User: What surface does this nanobody cover on its target, a bacterial polymerase nucleotidyl transferase domain-containing protein?

Target: MTGQIDMTPQERAIVLRILNEIVPDREVRAFGSRVTGKAKPFSDLDLAIMGDAPLSLGTRARLEEAFSESQLPWKVDVIDWLKIDTDFQNIIRKNWIILEL

Starting nanobody: QVQLVESGGGSVQAGGSLRLSCAASGYTDSLRIVGWFRQAPGKEREGVAALLPGLGSAYYADSVKGRFTVSLDNAKNTVYLQMNSLKPEDTALYYCAAADKYPSSFTASSEYDYWGQGTQVTVSA

Predicted starting complex, target first:
Amino acid sequence: MTGQIDMTPQERAIVLRILNEIVPDREVRAFGSRVTGKAKPFSDLDLAIMGDAPLSLGTRARLEEAFSESQLPWKVDVIDWLKIDTDFQNIIRKNWIILEL
Amino acid sequence: QVQLVESGGGSVQAGGSLRLSCAASGYTDSLRIVGWFRQAPGKEREGVAALLPGLGSAYYADSVKGRFTVSLDNAKNTVYLQMNSLKPEDTALYYCAAADKYPSSFTASSEYDYWGQGTQVTVSA
């Protein structure tokens, strides 16, 4: 239970393929309702992209396009960890899971 | 596509309590954050508190920590701001705001997509 993200193995494979193609050098953390156990069937998957520098606009656009065009039954929201403030970071880190690429 | 209506404002003496309501209608399942802002005459609008339904967490500005509490009634699509131990400095027009995406900060008012009309809170000495 702890350490589980609310998604099927097939959905996980799609997410990991996209992340490995576009941001293979970044650690990714899942958070939000699919991690806290509060997800509805079509709740978004929330991902934080970690790293030493903000994502380029091009990379962010590629991620958004790839997830939007995928076969996932829900949306994937991507945030750039370095672009959110400390209060937000503190809340997100309370309940997140490292998404093993 | 989301409408927000605040209620529950009024006048109280210092030390009193009020509960504000923010009723949401429309396509509310997409909301990531519901925030409370306030604006006193001659001052800039400031973020007071926020609720993040998917995270089960809330944010509070330092000036209201321990006195204000946000909560959600999913059945009514209503967010509450319980305000206790009110001070004259809490006098302001209180706004409910919401967004479909997580903002960069709880207080970044320009990143909230939907706004109510506001409800007045007046706290007498």

Advisor: It covers acidic strand residues, neighbouring loops and a helix bearing hydrophobic side chains. Binder R32 in CDR1 faces target D44, D46 and D77, while CDR2 and CDR3 meet target F31, F88 and I91. Numbering is sequential along each chain, rather than by an antibody scheme. No binder here has been made or tested; all structures and outcomes are computed.

User: Characterise the effect of D29→Y + Y102→N on binding.

Advisor: Unfavourable: predicted binding suffers. In CDR1, Y29 gives up the salt bridge to target K40 and only grazes F42. In CDR3, N102 still meets target F31 and F88 and adds hydrogen bonds to D46 and D77. These may not repay the lost charge pair and aromatic ring.

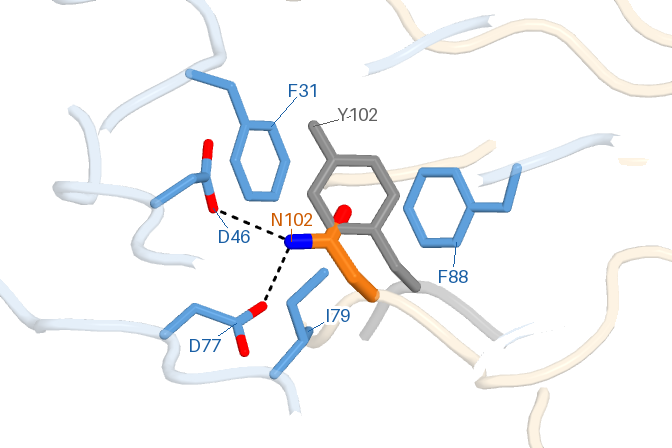
Y102→N near target F31, D46, D77 and F88, with the old side chain gray, the new one orange and target residues blue. Here and below, any dashes link polar atoms that lie close in one sampled model; the text goes by what most predictions agree on, which may be fewer bonds.

User: True or false: R32→K + S57→D would cost the binder some binding.

Advisor: False; it is predicted to gain, and this variant becomes the incumbent. K32 keeps arginine's salt bridges to target D44, D46 and D77. In CDR2, D57 stays against target I91 and adds a salt bridge to K94, while binder Y102 gains a hydrogen bond to target D46. The new charge pair is a plausible cause, but neither change is isolated.

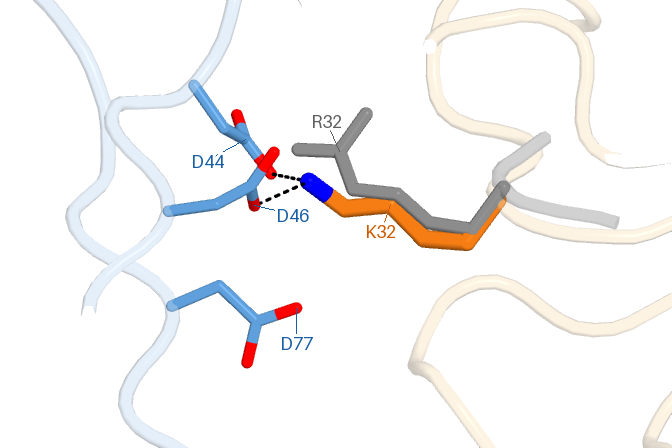
R32→K beside target D44, D46 and D77.

User: Indicate whether D57→G + S104→K raises, lowers or preserves binding.

Advisor: It lowers predicted binding. Glycine forfeits the salt bridge to target K94 and most contact with I91. In CDR3, K104 merely keeps serine's backbone hydrogen bond to target D85, so nothing obvious offsets the loss.

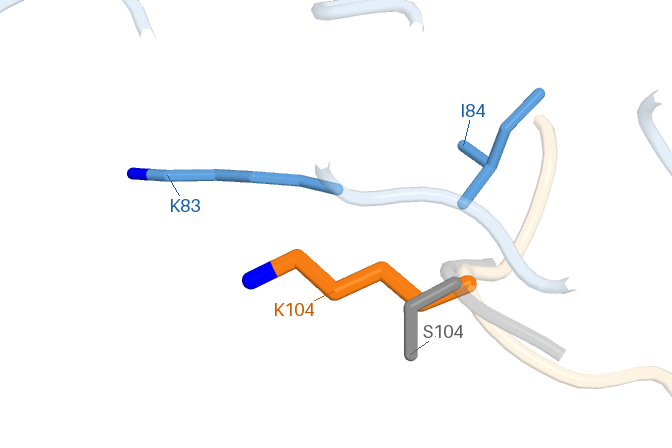
S104→K beside target K83 and I84.

User: How does binding shift, if at all, with K32→V + G54→T?

Advisor: It shifts downward in the prediction. Valine is short and uncharged, and loses lysine's salt bridges to target D44, D46 and D77, the likeliest cost. Position 54 in CDR2 only brushes the target around S33, whether glycine or threonine.

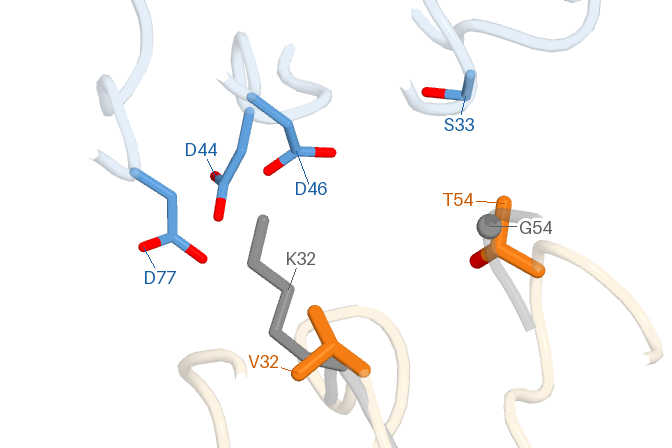
K32→V + G54→T with target S33, D44, D46 and D77.

User: How should A58→P + S104→Y rank against the incumbent?

Advisor: Below it, by prediction. Y104 keeps the backbone bond to target D85 and adds contact with K83 and I84. P58, like alanine, hardly reaches target I91, but binder D57 slips off that residue. Proline may strain CDR2, though the contacts don't settle the cause.

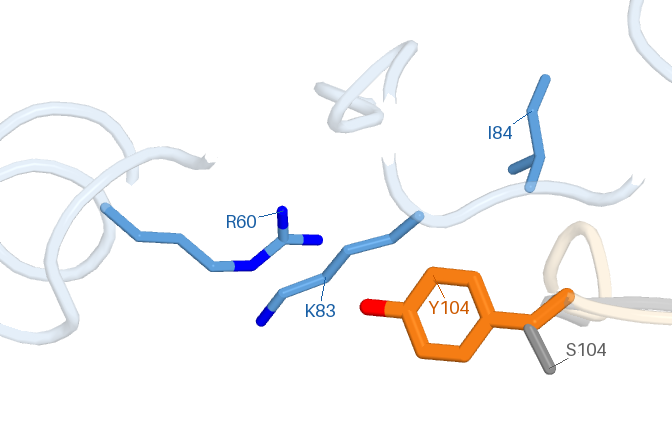
S104→Y near target R60, K83 and I84.

User: True or false: S104→D + F106→L would boost affinity.

Advisor: True, predicted affinity rises, and both changes join the incumbent. D104 keeps the backbone bond to target D85 and now rests against K83, where a negative charge may be welcome. L106 retains phenylalanine's contacts with target D87 and F88, loses I91 and adds a backbone hydrogen bond to D85. Binder S105 also bonds to target D85, and binder G54 to the backbone of target S33. The pair may let the loops sit better.

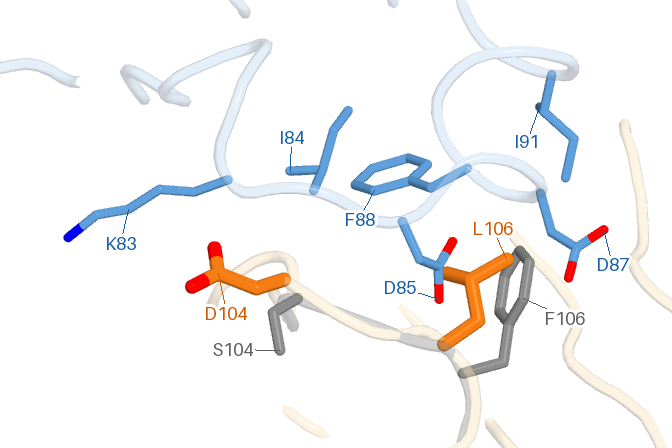
S104→D + F106→L with target K83, D85, D87, F88 and I91.

User: Characterise the effect of L52→H + L106→K.

Advisor: Strongly unfavourable for predicted binding. H52 in CDR2 still meets target F88. K106 forms a salt bridge with target D85 but abandons leucine's backbone bond and its contacts with D87 and F88. Binder G54 also loses its hydrogen bonds to target S33 and T36. More polar side chains probably suit the surroundings of F88 poorly.

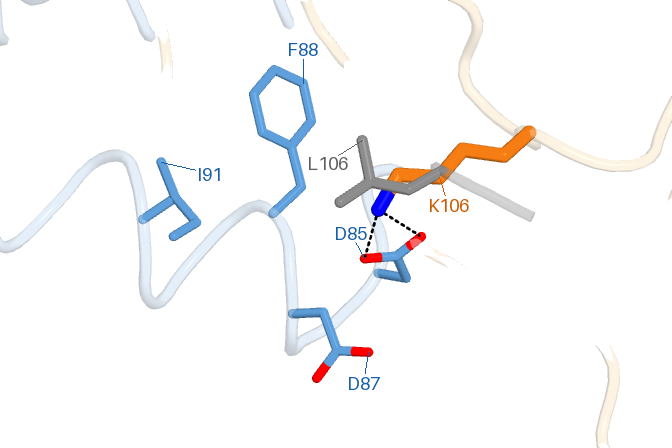
L106→K near target D85, D87, F88 and I91.

User: True or false: Y59→M + Y102→S would cost some binding.

Advisor: True, binding is predicted to drop. M59 in CDR2 lies against target D87 as tyrosine does. S102 hydrogen-bonds to target D77 and still touches F88, but loses the ring's contacts with F31 and D46. As with asparagine, new polar bonds may be a poor trade for a broad aromatic surface.

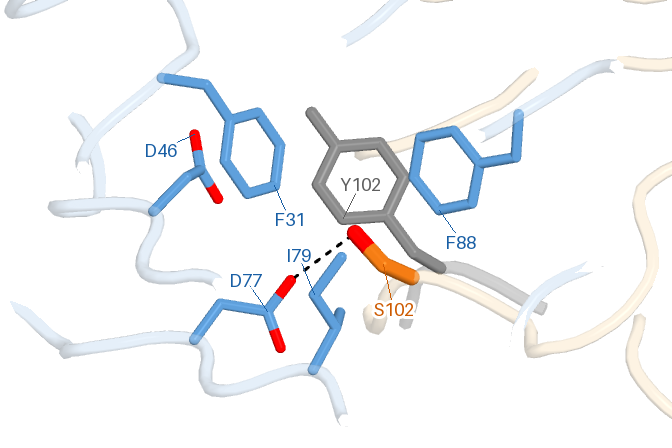
Y102→S among target F31, D46, D77 and F88.

User: Does L55→V + Y102→R raise, lower or preserve binding?

Advisor: It lowers predicted binding sharply. L55 in CDR2 nestles among target F31, G32, I91 and I92; the shorter valine only skims this patch. R102 pairs with target D77 and reaches V78 and I79, but leaves F31 and F88 and approaches the like-charged R60. Lost hydrophobic contact at both positions could explain the fall.

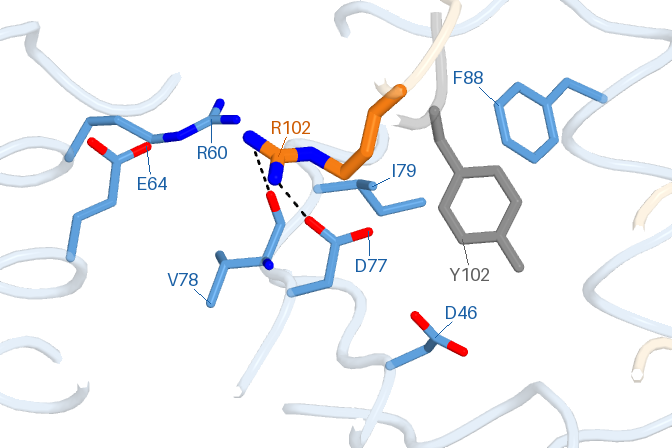
Y102→R near target R60, D77, V78 and I79.

User: How does binding shift with L52→I + Y59→R?

Advisor: Far downward, as modelled, despite added contacts. I52 keeps target F88 and gains I91, while R59 adds a salt bridge to target D87, which tyrosine only leans on. However, binder G54 loses its hydrogen bonds to target S33 and T36, suggesting that CDR2 is displaced. Either change could be responsible.

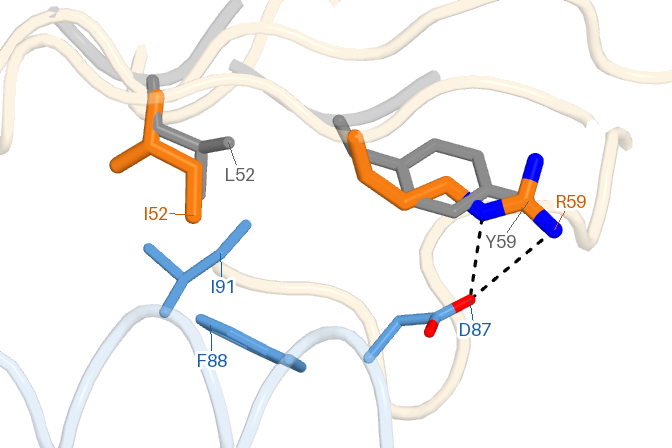
L52→I + Y59→R with target D87, F88 and I91.

User: Where should Y102→K + D104→V rank against the incumbent?

Advisor: Far below it in predicted binding. K102 still touches target F31 and F88 and forms salt bridges with D46 and D77, but binder K32 loses its own bridges to those aspartates. The lysines seem to compete for the same partners. V104 keeps its backbone bond and trades target K83 for I84.

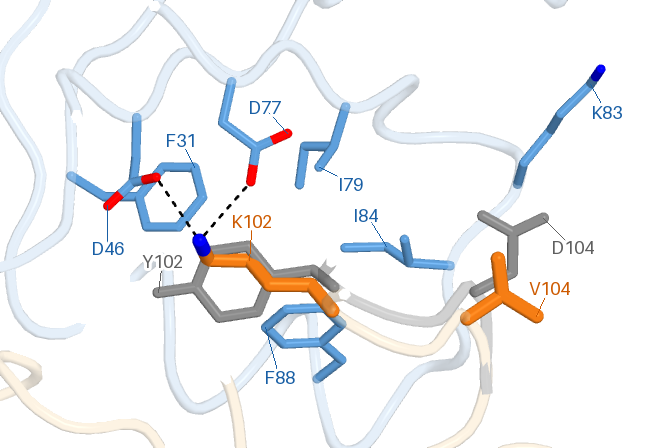
Y102→K + D104→V with target D46, D77, K83, I84 and F88.

User: True or false: D104→W + L106→Y would boost affinity.

Advisor: False; predicted affinity falls steeply. W104 keeps the backbone bond to target D85 but loses K83. Y106 holds target F88 without leucine's D87 contact or D85 bond. Binder L55 and Y102 also lose hydrophobic contacts, so the bulky rings may disturb the fit of both loops.

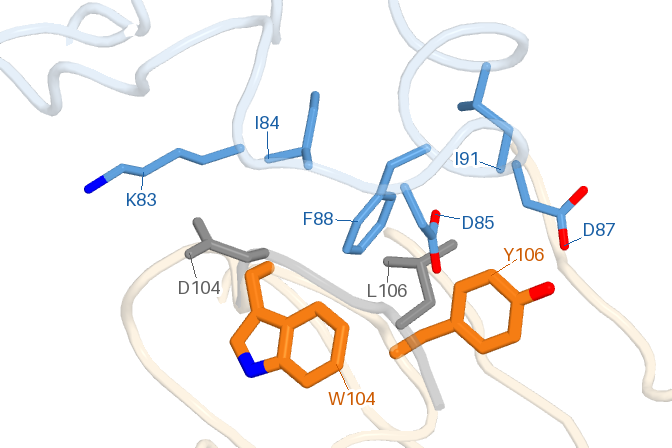
D104→W + L106→Y with target K83, D85, D87 and F88.

User: Characterise the effect of L55→F + Y102→I.

Advisor: Very unfavourable, by prediction. F55 retains target F31, G32 and I91 but loses I92. I102 keeps tyrosine's partners and adds target I79. These modest differences hardly explain so large a drop, though binder G54, D57 and L106 each lose a contact too. Shape may matter as much as hydrophobicity.

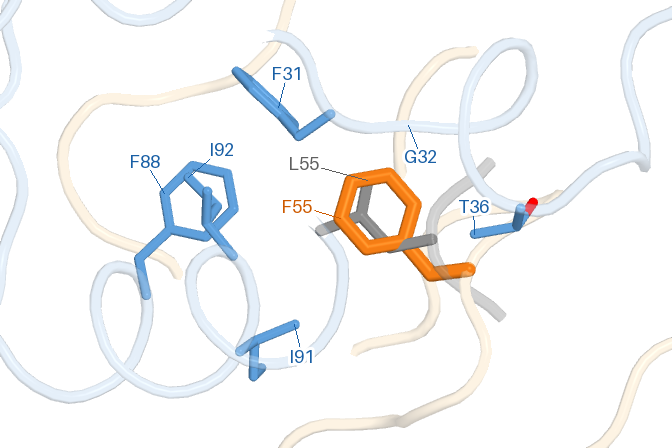
L55→F among target F31, G32, I91 and I92.

User: True or false: D57→Q + Y102→K would cost some binding.

Advisor: True, and the predicted loss is large. Neutral Q57 stays against target I91 without the salt bridge to K94. K102 leaves target F31 and again takes D46 and D77 from binder K32. Seeing this with a different accompanying change strengthens the case for competition between the lysines.

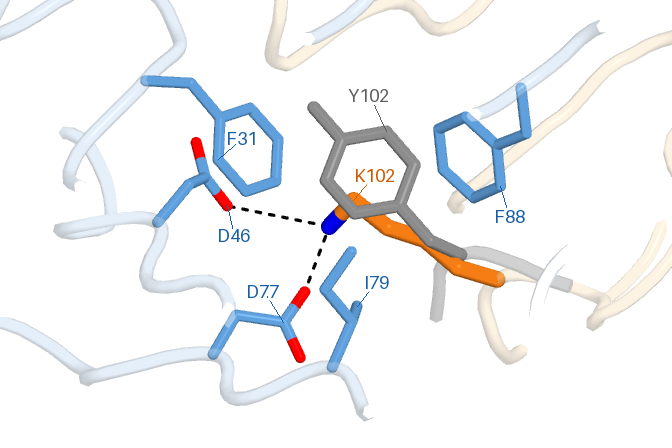
Y102→K near target F31, D46, D77 and F88.

User: Indicate whether L55→E + Y59→L raises, lowers or preserves binding.

Advisor: It greatly lowers predicted binding. E55 hydrogen-bonds to the backbone of target G32 and keeps I91 and I92, but loses F31. A carboxylate in this oily patch is probably costly to strip of water. L59 swaps target D87 for I91, and binder G54 loses its bond to target S33.

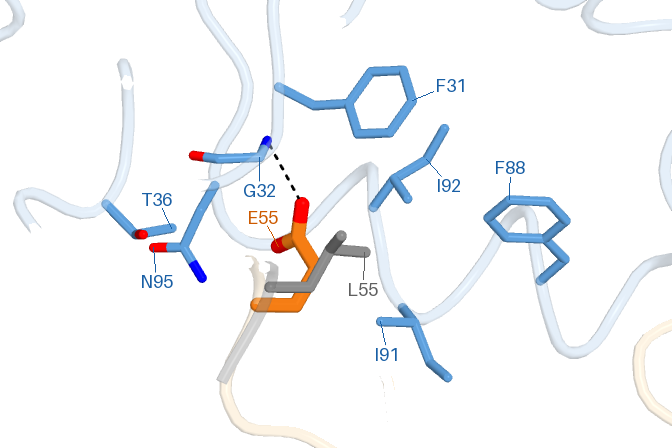
L55→E near target F31, G32, I91 and I92.

User: How does binding shift, if at all, with L52→A + A58→I?

Advisor: The prediction shifts downward. Alanine has no lasting contact where leucine reaches target F88, and binder L55 loses target I92. I58 scarcely touches target I91, just like alanine, so its extra bulk seems to add little.

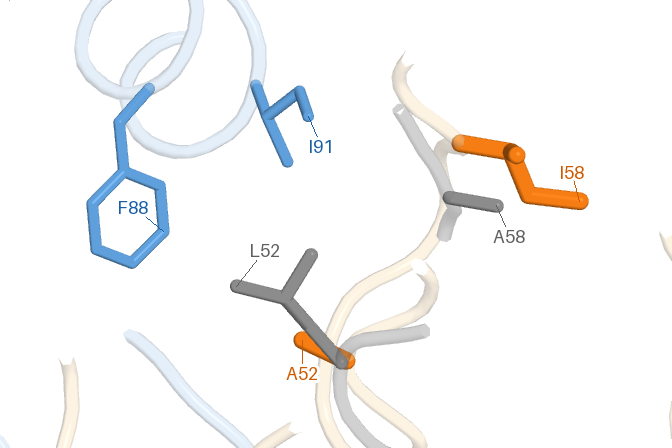
L52→A + A58→I beside target F88 and I91.

User: Which design comes out best overall?

Advisor: The incumbent carrying R32→K + S57→D + S104→D + F106→L. It is predicted to bind far better than the start, with moderate confidence in the modelled interface.

Final nanobody: QVQLVESGGGSVQAGGSLRLSCAASGYTDSLKIVGWFRQAPGKEREGVAALLPGLGDAYYADSVKGRFTVSLDNAKNTVYLQMNSLKPEDTALYYCAAADKYPDSLTASSEYDYWGQGTQVTVSA

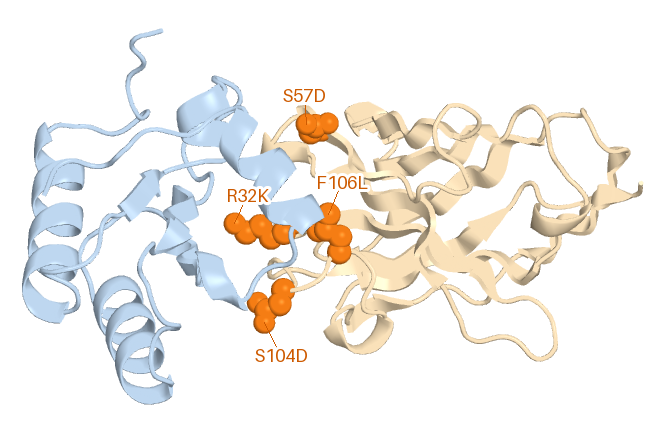
The final complex, with the target pale blue, the binder pale orange and side chains that differ from the start as orange spheres.

User: What does this target want from a binder?

Advisor: The predictions favour a hydrophobic centre flanked by matched charges. In the centre, binder L52, Y102 and L106 gather around target F88, while binder L55 fits against target F31, G32, I91 and I92. At the edges, they favour a positive side chain at binder position 32 for target D44, D46 and D77, and aspartate at 57 for target K94.

The favoured design also has binder G54 hydrogen-bonded to target S33 and T36, binder Y59 against target D87, and binder D104, S105 and L106 bonded to target D85, with D104 beside target K83.

The predictions disfavour a competing positive charge at binder position 102, or otherwise replacing its tyrosine; shrinking, enlarging or charging L55; and putting bulky rings at 104 and 106 together. A new salt bridge tends not to help when existing contacts are lost with it. Because every variant pairs changes, these preferences for single positions remain inferences.